# Designing a minibinder against a Glomerellales ABM domain-containing protein

The target is an ABM domain-containing protein from Glomerellales.

Target sequence: MGTDQIDLVAIITPKKGQTERFLSLFAACAAHAEKSEPGTLRYRIHRGKRDETSGAEELVVCETYENAAALQTHLAGAHVKAMVGEIEAGTLTENVKVIHVTPGAGYERARF

Starting binder: QESPEEAVEKLEEKLEKIFEEAKKKGKMGYLLEIIQILPTDVDEAAKVEREFSFPLGDETVSFYYEARKEDGVVNFVLELRRRKNQ

All structures and binding effects described here are computed predictions, and none has been measured.

## Target E88 and the paired strands

Candidate 1 carries the binder mutation G29→M, which leaves predicted affinity about the same. The loop glycine hydrogen-bonds through its backbone to target E88, whereas methionine only grazes E88, and binder Y30 also stops resting against it. These contacts appear dispensable here, but the starting binder remains the best design so far.

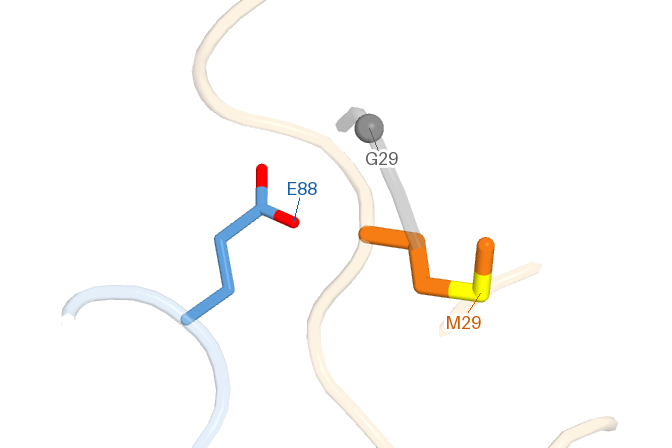
G29→M beside target E88, with the old side chain in gray, the new one in orange and target residues in blue. Throughout, dashed lines are the polar contacts of just the one model drawn; a bond that most other predictions lack is treated as absent in the text.

Candidate 2, L31→K + L78→M + R82→Q, is a predicted loss and is set aside. Binder L31, in helix 2, lies against target V84 and E88. In strand 3, binder L78 and R82 pair backbone to backbone with target V98 and E94, and R82 also hydrogen-bonds to the backbone of E88. The mutant cannot be placed reliably on the target, so the responsible change is unknown.

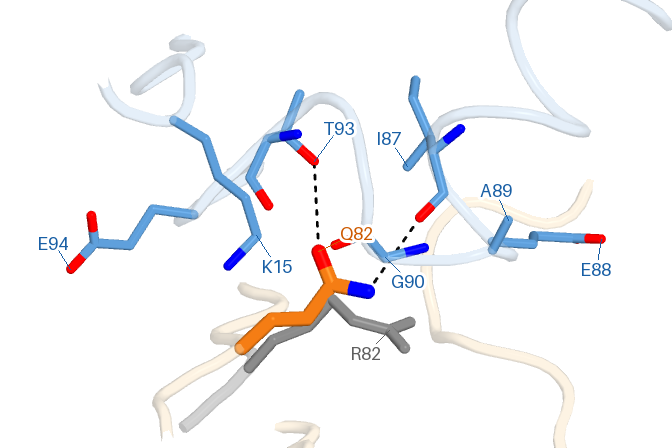
R82→Q among target residues including I87, E88, G90 and E94.

Candidate 3, L56→Q + V73→K, is expected to enhance affinity and becomes the best design so far. In binder strand 1, leucine only brushes target E88, while glutamine's amide can donate a hydrogen bond to its backbone. In strand 3, valine's contact with target T102 gives way to lysine's glancing approach to T102, P103 and G104. The new hydrogen bond is the likelier benefit, though neither mutation is tested alone.

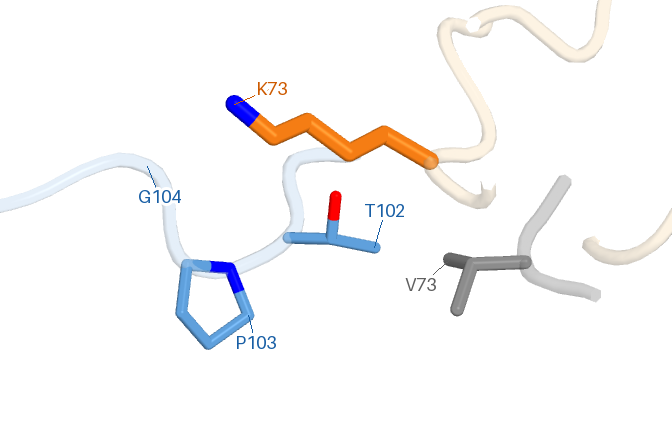
V73→K near target T102, P103 and G104, with the old binder laid onto the new pose.

Candidate 4, Y30→S + E59→A + R81→Q, brings a large predicted loss and is dropped. Beforehand, binder Y30 rests on target E88, binder E59 in strand 2 forms a salt bridge with target K15, and binder R81 skims target E94 and N95. No dependable complex emerges afterward. Removing an aromatic surface and a charge pair together may be too costly.

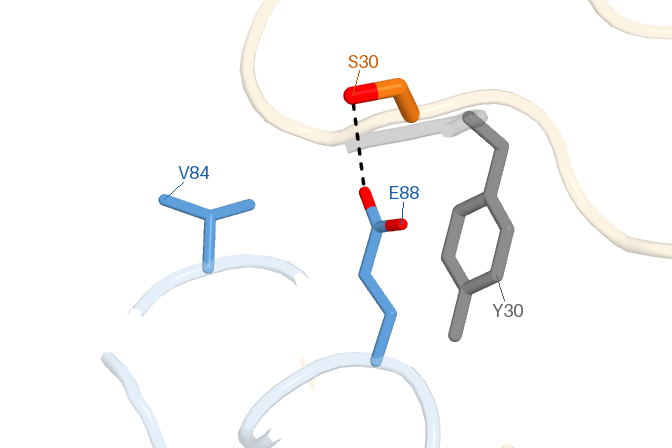
Y30→S beside target V84 and E88.

Candidate 5, T40→H + L78→N + E79→L, is expected to hurt and is not kept. Binder loop position 40 loses its contact with target H100. Asparagine at 78 preserves the backbone pairing with target V98 but lacks leucine's hydrophobic contact, and leucine at 79 still meets target K97 but cannot make glutamate's hydrogen bond to N95. Binder G29 and Y30 also release target E88. Backbone pairing seems to need support from suitable side chains.

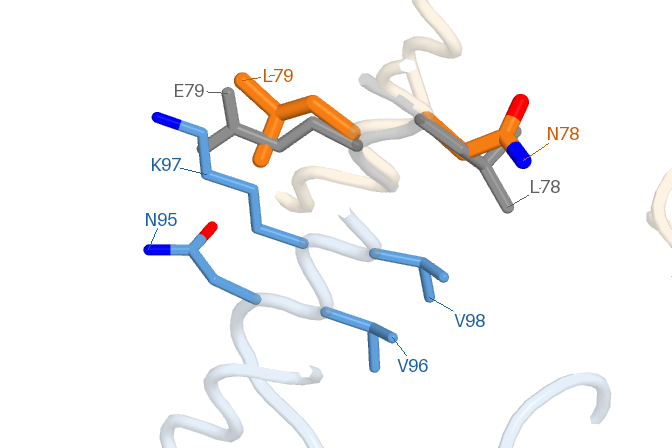
L78→N + E79→L opposite target N95, V96, K97 and V98.

In candidate 6, L80→Y + R82→S is expected to reduce affinity, so candidate 3 stands. Both strand 3 positions keep their backbone pairing, and tyrosine adds contacts with target I87 and E88. Serine, however, is too short to reproduce arginine's hydrogen bonds to the backbone of I87 and E88 or its contact with target G90. That loss may outweigh the additions, which include a salt bridge from binder R83 to target E94, although tyrosine's bulk could also be at fault.

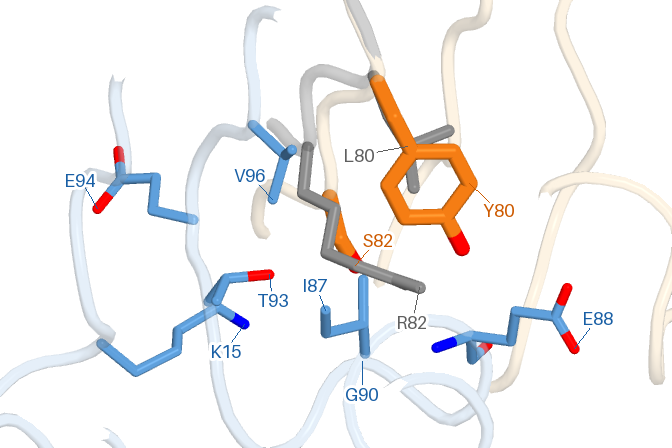
L80→Y + R82→S with target residues including I87, E88, G90, E94 and V96.

Candidate 7, L31→E + K73→R + V74→F, gives a predicted loss and is discarded. Glutamate replaces a leucine nestled against target V84 and E88, bringing a negative charge close to that of E88. Binder R73 gains contact with target T102 and binder F74 a backbone hydrogen bond to target H100, while the binder's L78 side chain leaves target V98. Charge repulsion is a plausible cause.

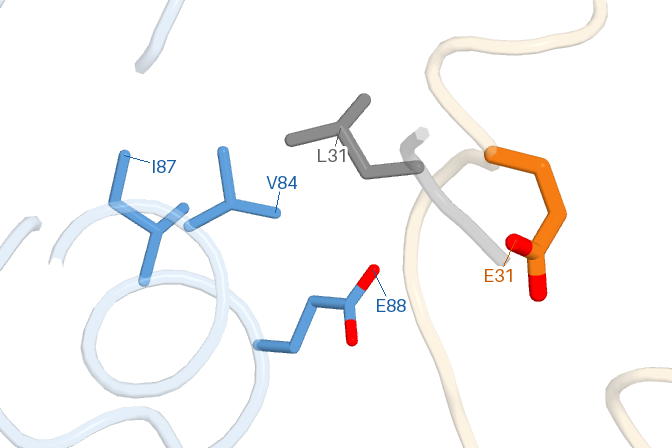
L31→E beside target V84, I87 and E88.

With M28→P + Y30→K, candidate 8 is predicted to be neutral and is not carried forward. Proline in the binder loop keeps methionine's contact with target E88 but not with A89, and lysine gives up tyrosine's close hold on E88. Binder G29 and L31 lose contacts too. The contacts do not explain why so little changes.

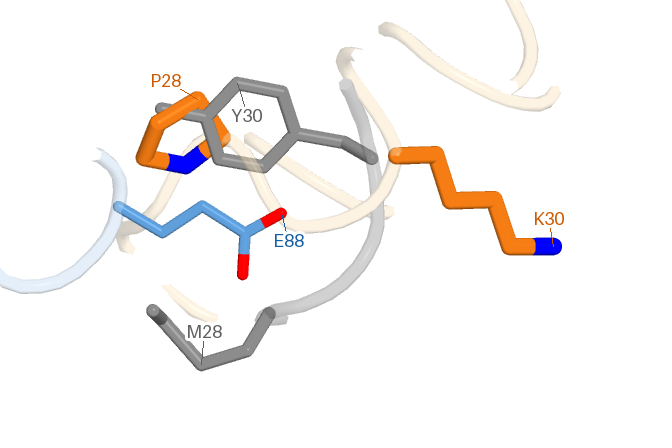
M28→P + Y30→K near target E88, with the old binder laid onto the new pose.

## The target's helices and the adjoining sheet

Candidate 9, L32→F + T40→Y + E59→L, is expected to hurt greatly and is rejected. In the best design so far, binder L32 fits against target L75, K81 and V84, binder T40 meets target H100, and binder E59 pairs with target K15. The mutant's placement is uncertain. Crowding by the aromatic rings and removal of the salt bridge are both possible causes.

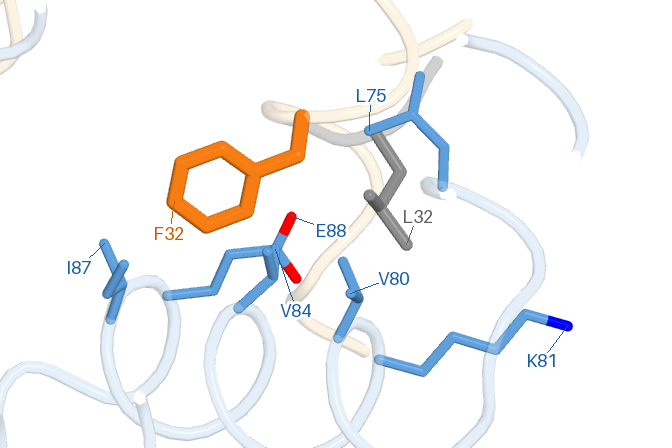
L32→F near target L75, K81 and V84, with the variant laid onto the earlier design's pose.

Candidate 10, I37→L + F76→A + L80→M, yields a predicted gain and becomes the best design so far. Binder position 37 has no lasting target contact with either residue. Alanine at 76 gives up the ring's contact with target H100 but keeps the backbone pairing, while flexible methionine at 80 stays paired with target V96 and reaches the hydrophobic I87. Binder L38 now meets target V98, and binder P39 meets target I6 and L71, although binder Y30, Q36 and V77 shed contacts. A better hydrophobic fit may explain the gain, which belongs to the mutations jointly.

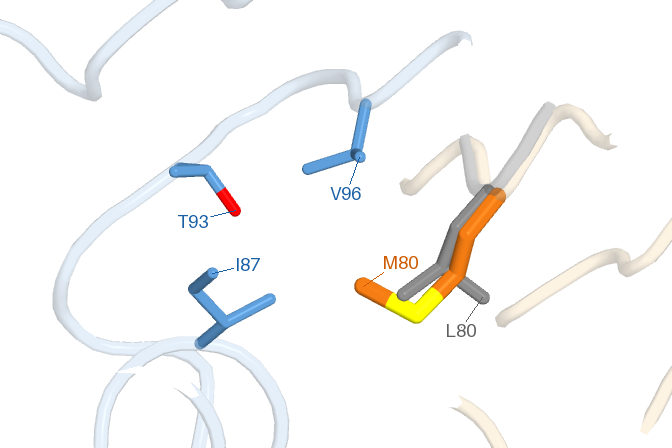
L80→M with target I87, T93 and V96.

Candidate 11, Q56→L + V74→L, is expected to reduce affinity sharply and is dropped. Restoring leucine at binder position 56 removes the hydrogen bond to the backbone of target E88, while position 74 only skims target H100 and T102 with either residue. Binder I35, P39 and R82 lose contacts with target L75, L71 and I87, respectively. Read alongside candidate 3, this suggests that the glutamine matters.

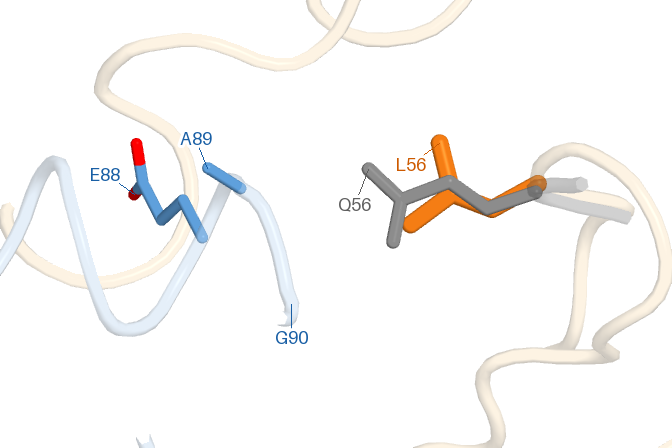
Q56→L beside target E88, A89 and G90.

For candidate 12, L38→W + E59→R + V77→S, the result is a predicted loss, leaving candidate 10 in place. Tryptophan in helix 2 leans on target H100 but loses leucine's backbone hydrogen bond there and its contact with target V98. Arginine at 59 forms a salt bridge with target E94 at the price of a like charge near target K15, and position 77 shifts from target K97 to I99. Binder I35 and P39 also leave target L75 and L71, perhaps displaced by the large ring.

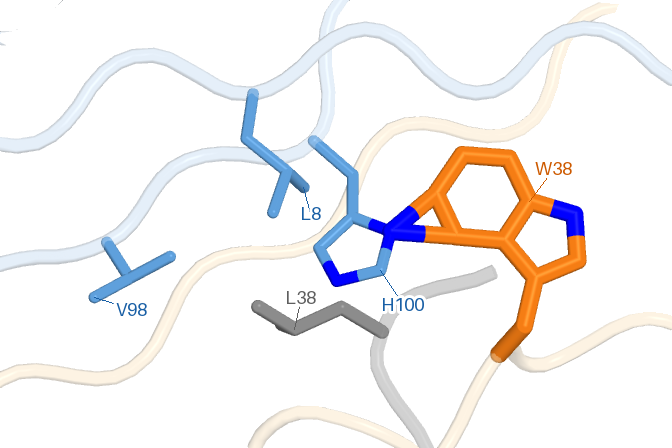
L38→W among target L8, V98 and H100.

## Binder helix 2, its loops and strand 3

Candidate 13 makes the single mutation T40→L, which is expected to hurt and is not retained. In this background, neither residue at this binder loop position touches the target steadily, so contacts do not explain the result. Threonine may better suit the loop's shape or exposure to water.

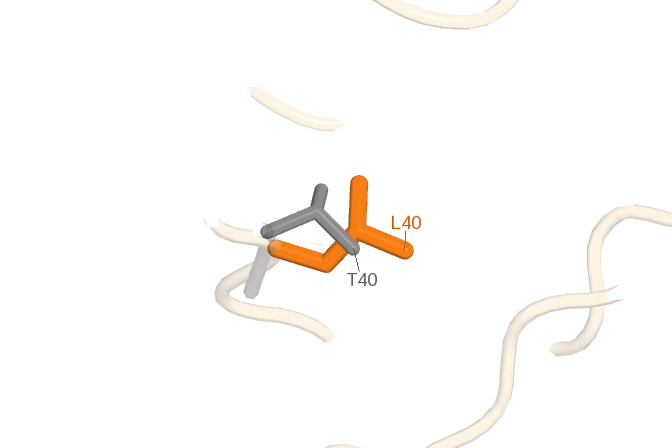
T40→L, with no target residue close enough to be drawn.

Candidate 14, L32→V + V74→L, is expected to help and takes over as the best design so far. The smaller valine preserves the contacts with target L75 and V84. Leucine at 74 turns a marginal contact into a close fit against target H100, with a backbone hydrogen bond, while binder M28 and G29 release target E88. V74→L made no such contact in candidate 11, so its effect probably depends on the surrounding sequence.

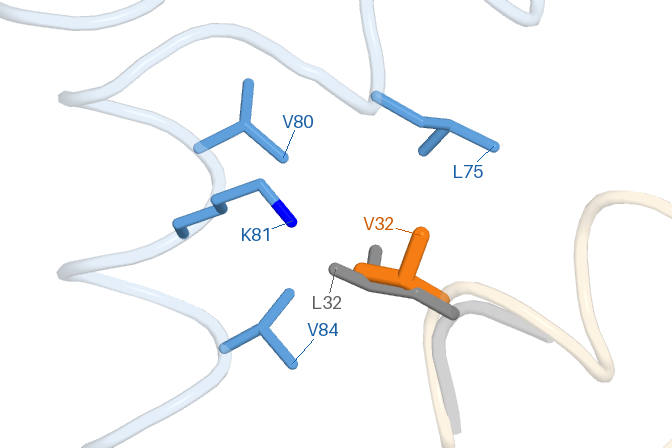
L32→V beside target L75, V80, K81 and V84.

Candidate 15, P39→L, produces a large predicted loss and is discarded. The binder's loop proline sits against target I6 and L71. Leucine keeps L71 and exchanges I6 for target L8 and H100, while binder L38 leaves target V98 and binder K73 loses a hydrogen bond to the backbone of target P103. New contacts at binder positions 28 to 30 do not compensate. Proline's ring restricts the backbone and probably holds the loop in a shape that fits this surface.

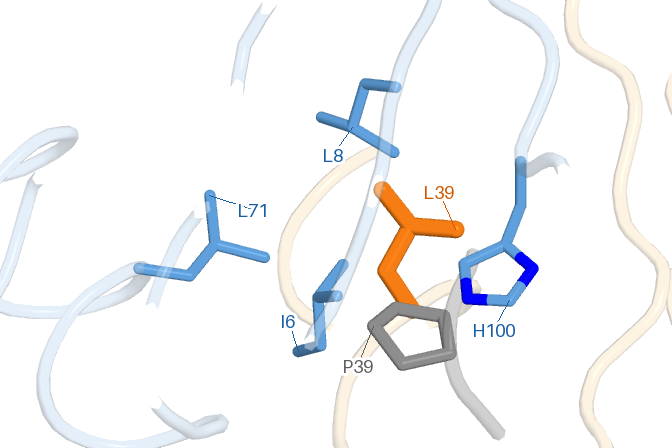
P39→L among target I6, L8, L71 and H100.

In candidate 16, L78→I gives a predicted gain, making this the best design so far. Both residues pair with the backbone of target V98 and lie against that residue. Binder M28, G29 and Y30 regain contacts with target E88, while binder L31 leaves target V84. Isoleucine branches at its β-carbon and favors strand geometry, so it may steady strand 3 while keeping the hydrophobic contact that asparagine lacked.

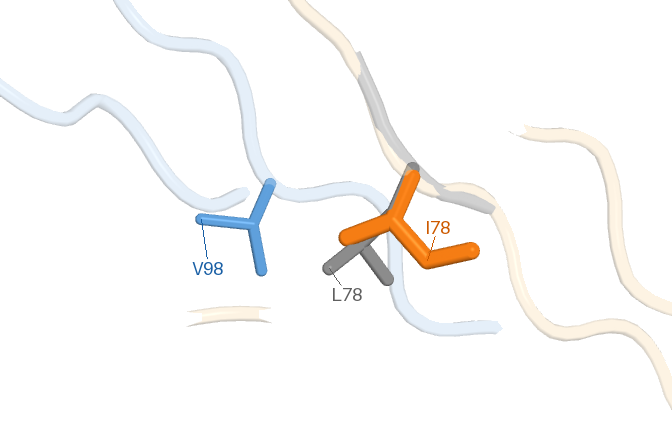
L78→I opposite target V98.

Candidate 17, K27→N + T40→L + D43→P, is expected to reduce affinity and is set aside. None of these binder loop positions has a lasting target contact beforehand, and afterward only N27 brushes target E88. Binder I35, K73 and R81 lose contacts with target V98, P103 and N95, respectively, suggesting an indirect effect of loop shape. T40→L, unfavorable alone, may contribute.

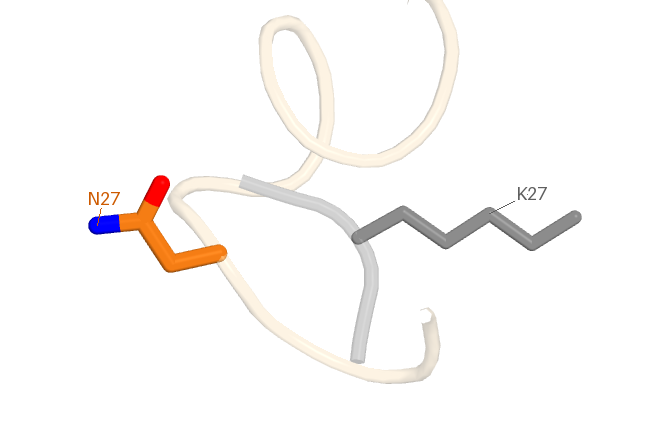
K27→N, with the old binder laid onto the new pose and no target residue close enough to be drawn.

Candidate 18, K27→N + E33→N, is a large predicted loss and is not kept. Binder N27 again gains only a faint contact with target E88, and helix position 33 has no steady partner on the target before or after. Binder I35, P39 and L74 nevertheless lose interactions with target L75, L71 and H100, respectively. Asparagine favors helices less than glutamate does and may unsettle helix 2, but its effect is not isolated.

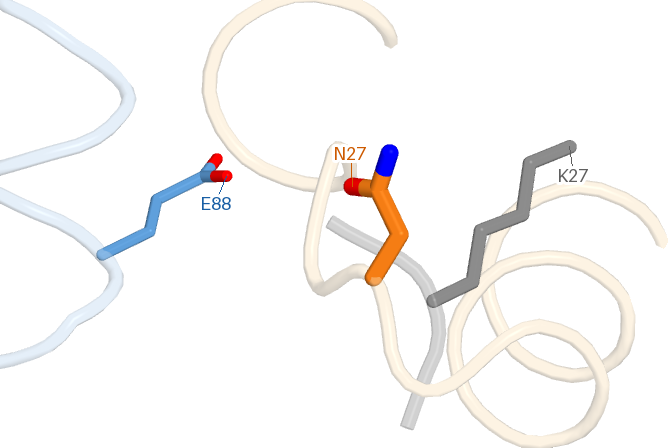
K27→N near target E88.

## The whole interface

Candidate 16 is the best design overall, with a large predicted gain over the starting binder. It carries L32→V + I37→L + L56→Q + V73→K + V74→L + F76→A + L78→I + L80→M.

Final binder: QESPEEAVEKLEEKLEKIFEEAKKKGKMGYLVEIIQLLPTDVDEAAKVEREFSFPQGDETVSFYYEARKEDGKLNAVIEMRRRKNQ

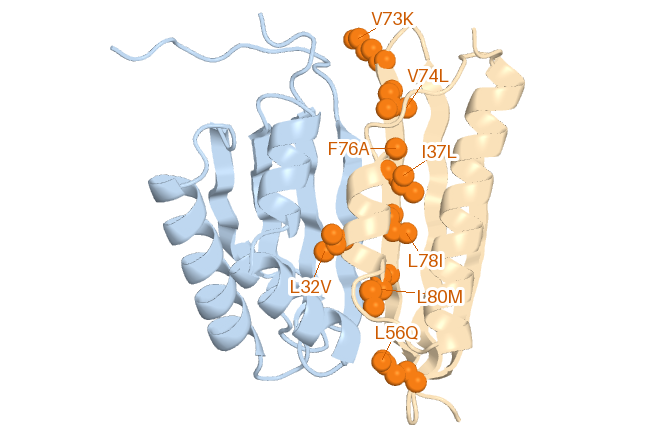
The final complex, with the target in pale blue, the binder in pale orange and side chains that differ from the start as orange spheres.

The predictions favor a binder strand whose positions 76, 78, 80 and 82 pair with the backbone of target H100, V98, V96 and E94. Alanine suffices at 76, isoleucine is preferred to leucine at 78, and methionine at 80 reaches target I87. Nearby, leucine at binder position 74 can cover target H100.

Beside that strand, they favor aliphatic side chains at binder positions 31, 32, 35 and 38, with proline at 39 against target I6 and L71. The favored polar contacts run from binder Q56 and R82 to the target backbone around E88, from binder E59 to target K15, and from binder E79 to target N95. Binder positions 28 to 30 appear more tolerant.

Single mutations argue most directly against leucine at binder positions 39 and 40. With less certainty, the combined mutations point to avoiding a charge at 31, bulky rings at 32 and 38, asparagine at 27, 33 or 78, and replacements that remove the polar contacts at 56, 59, 79 or 82.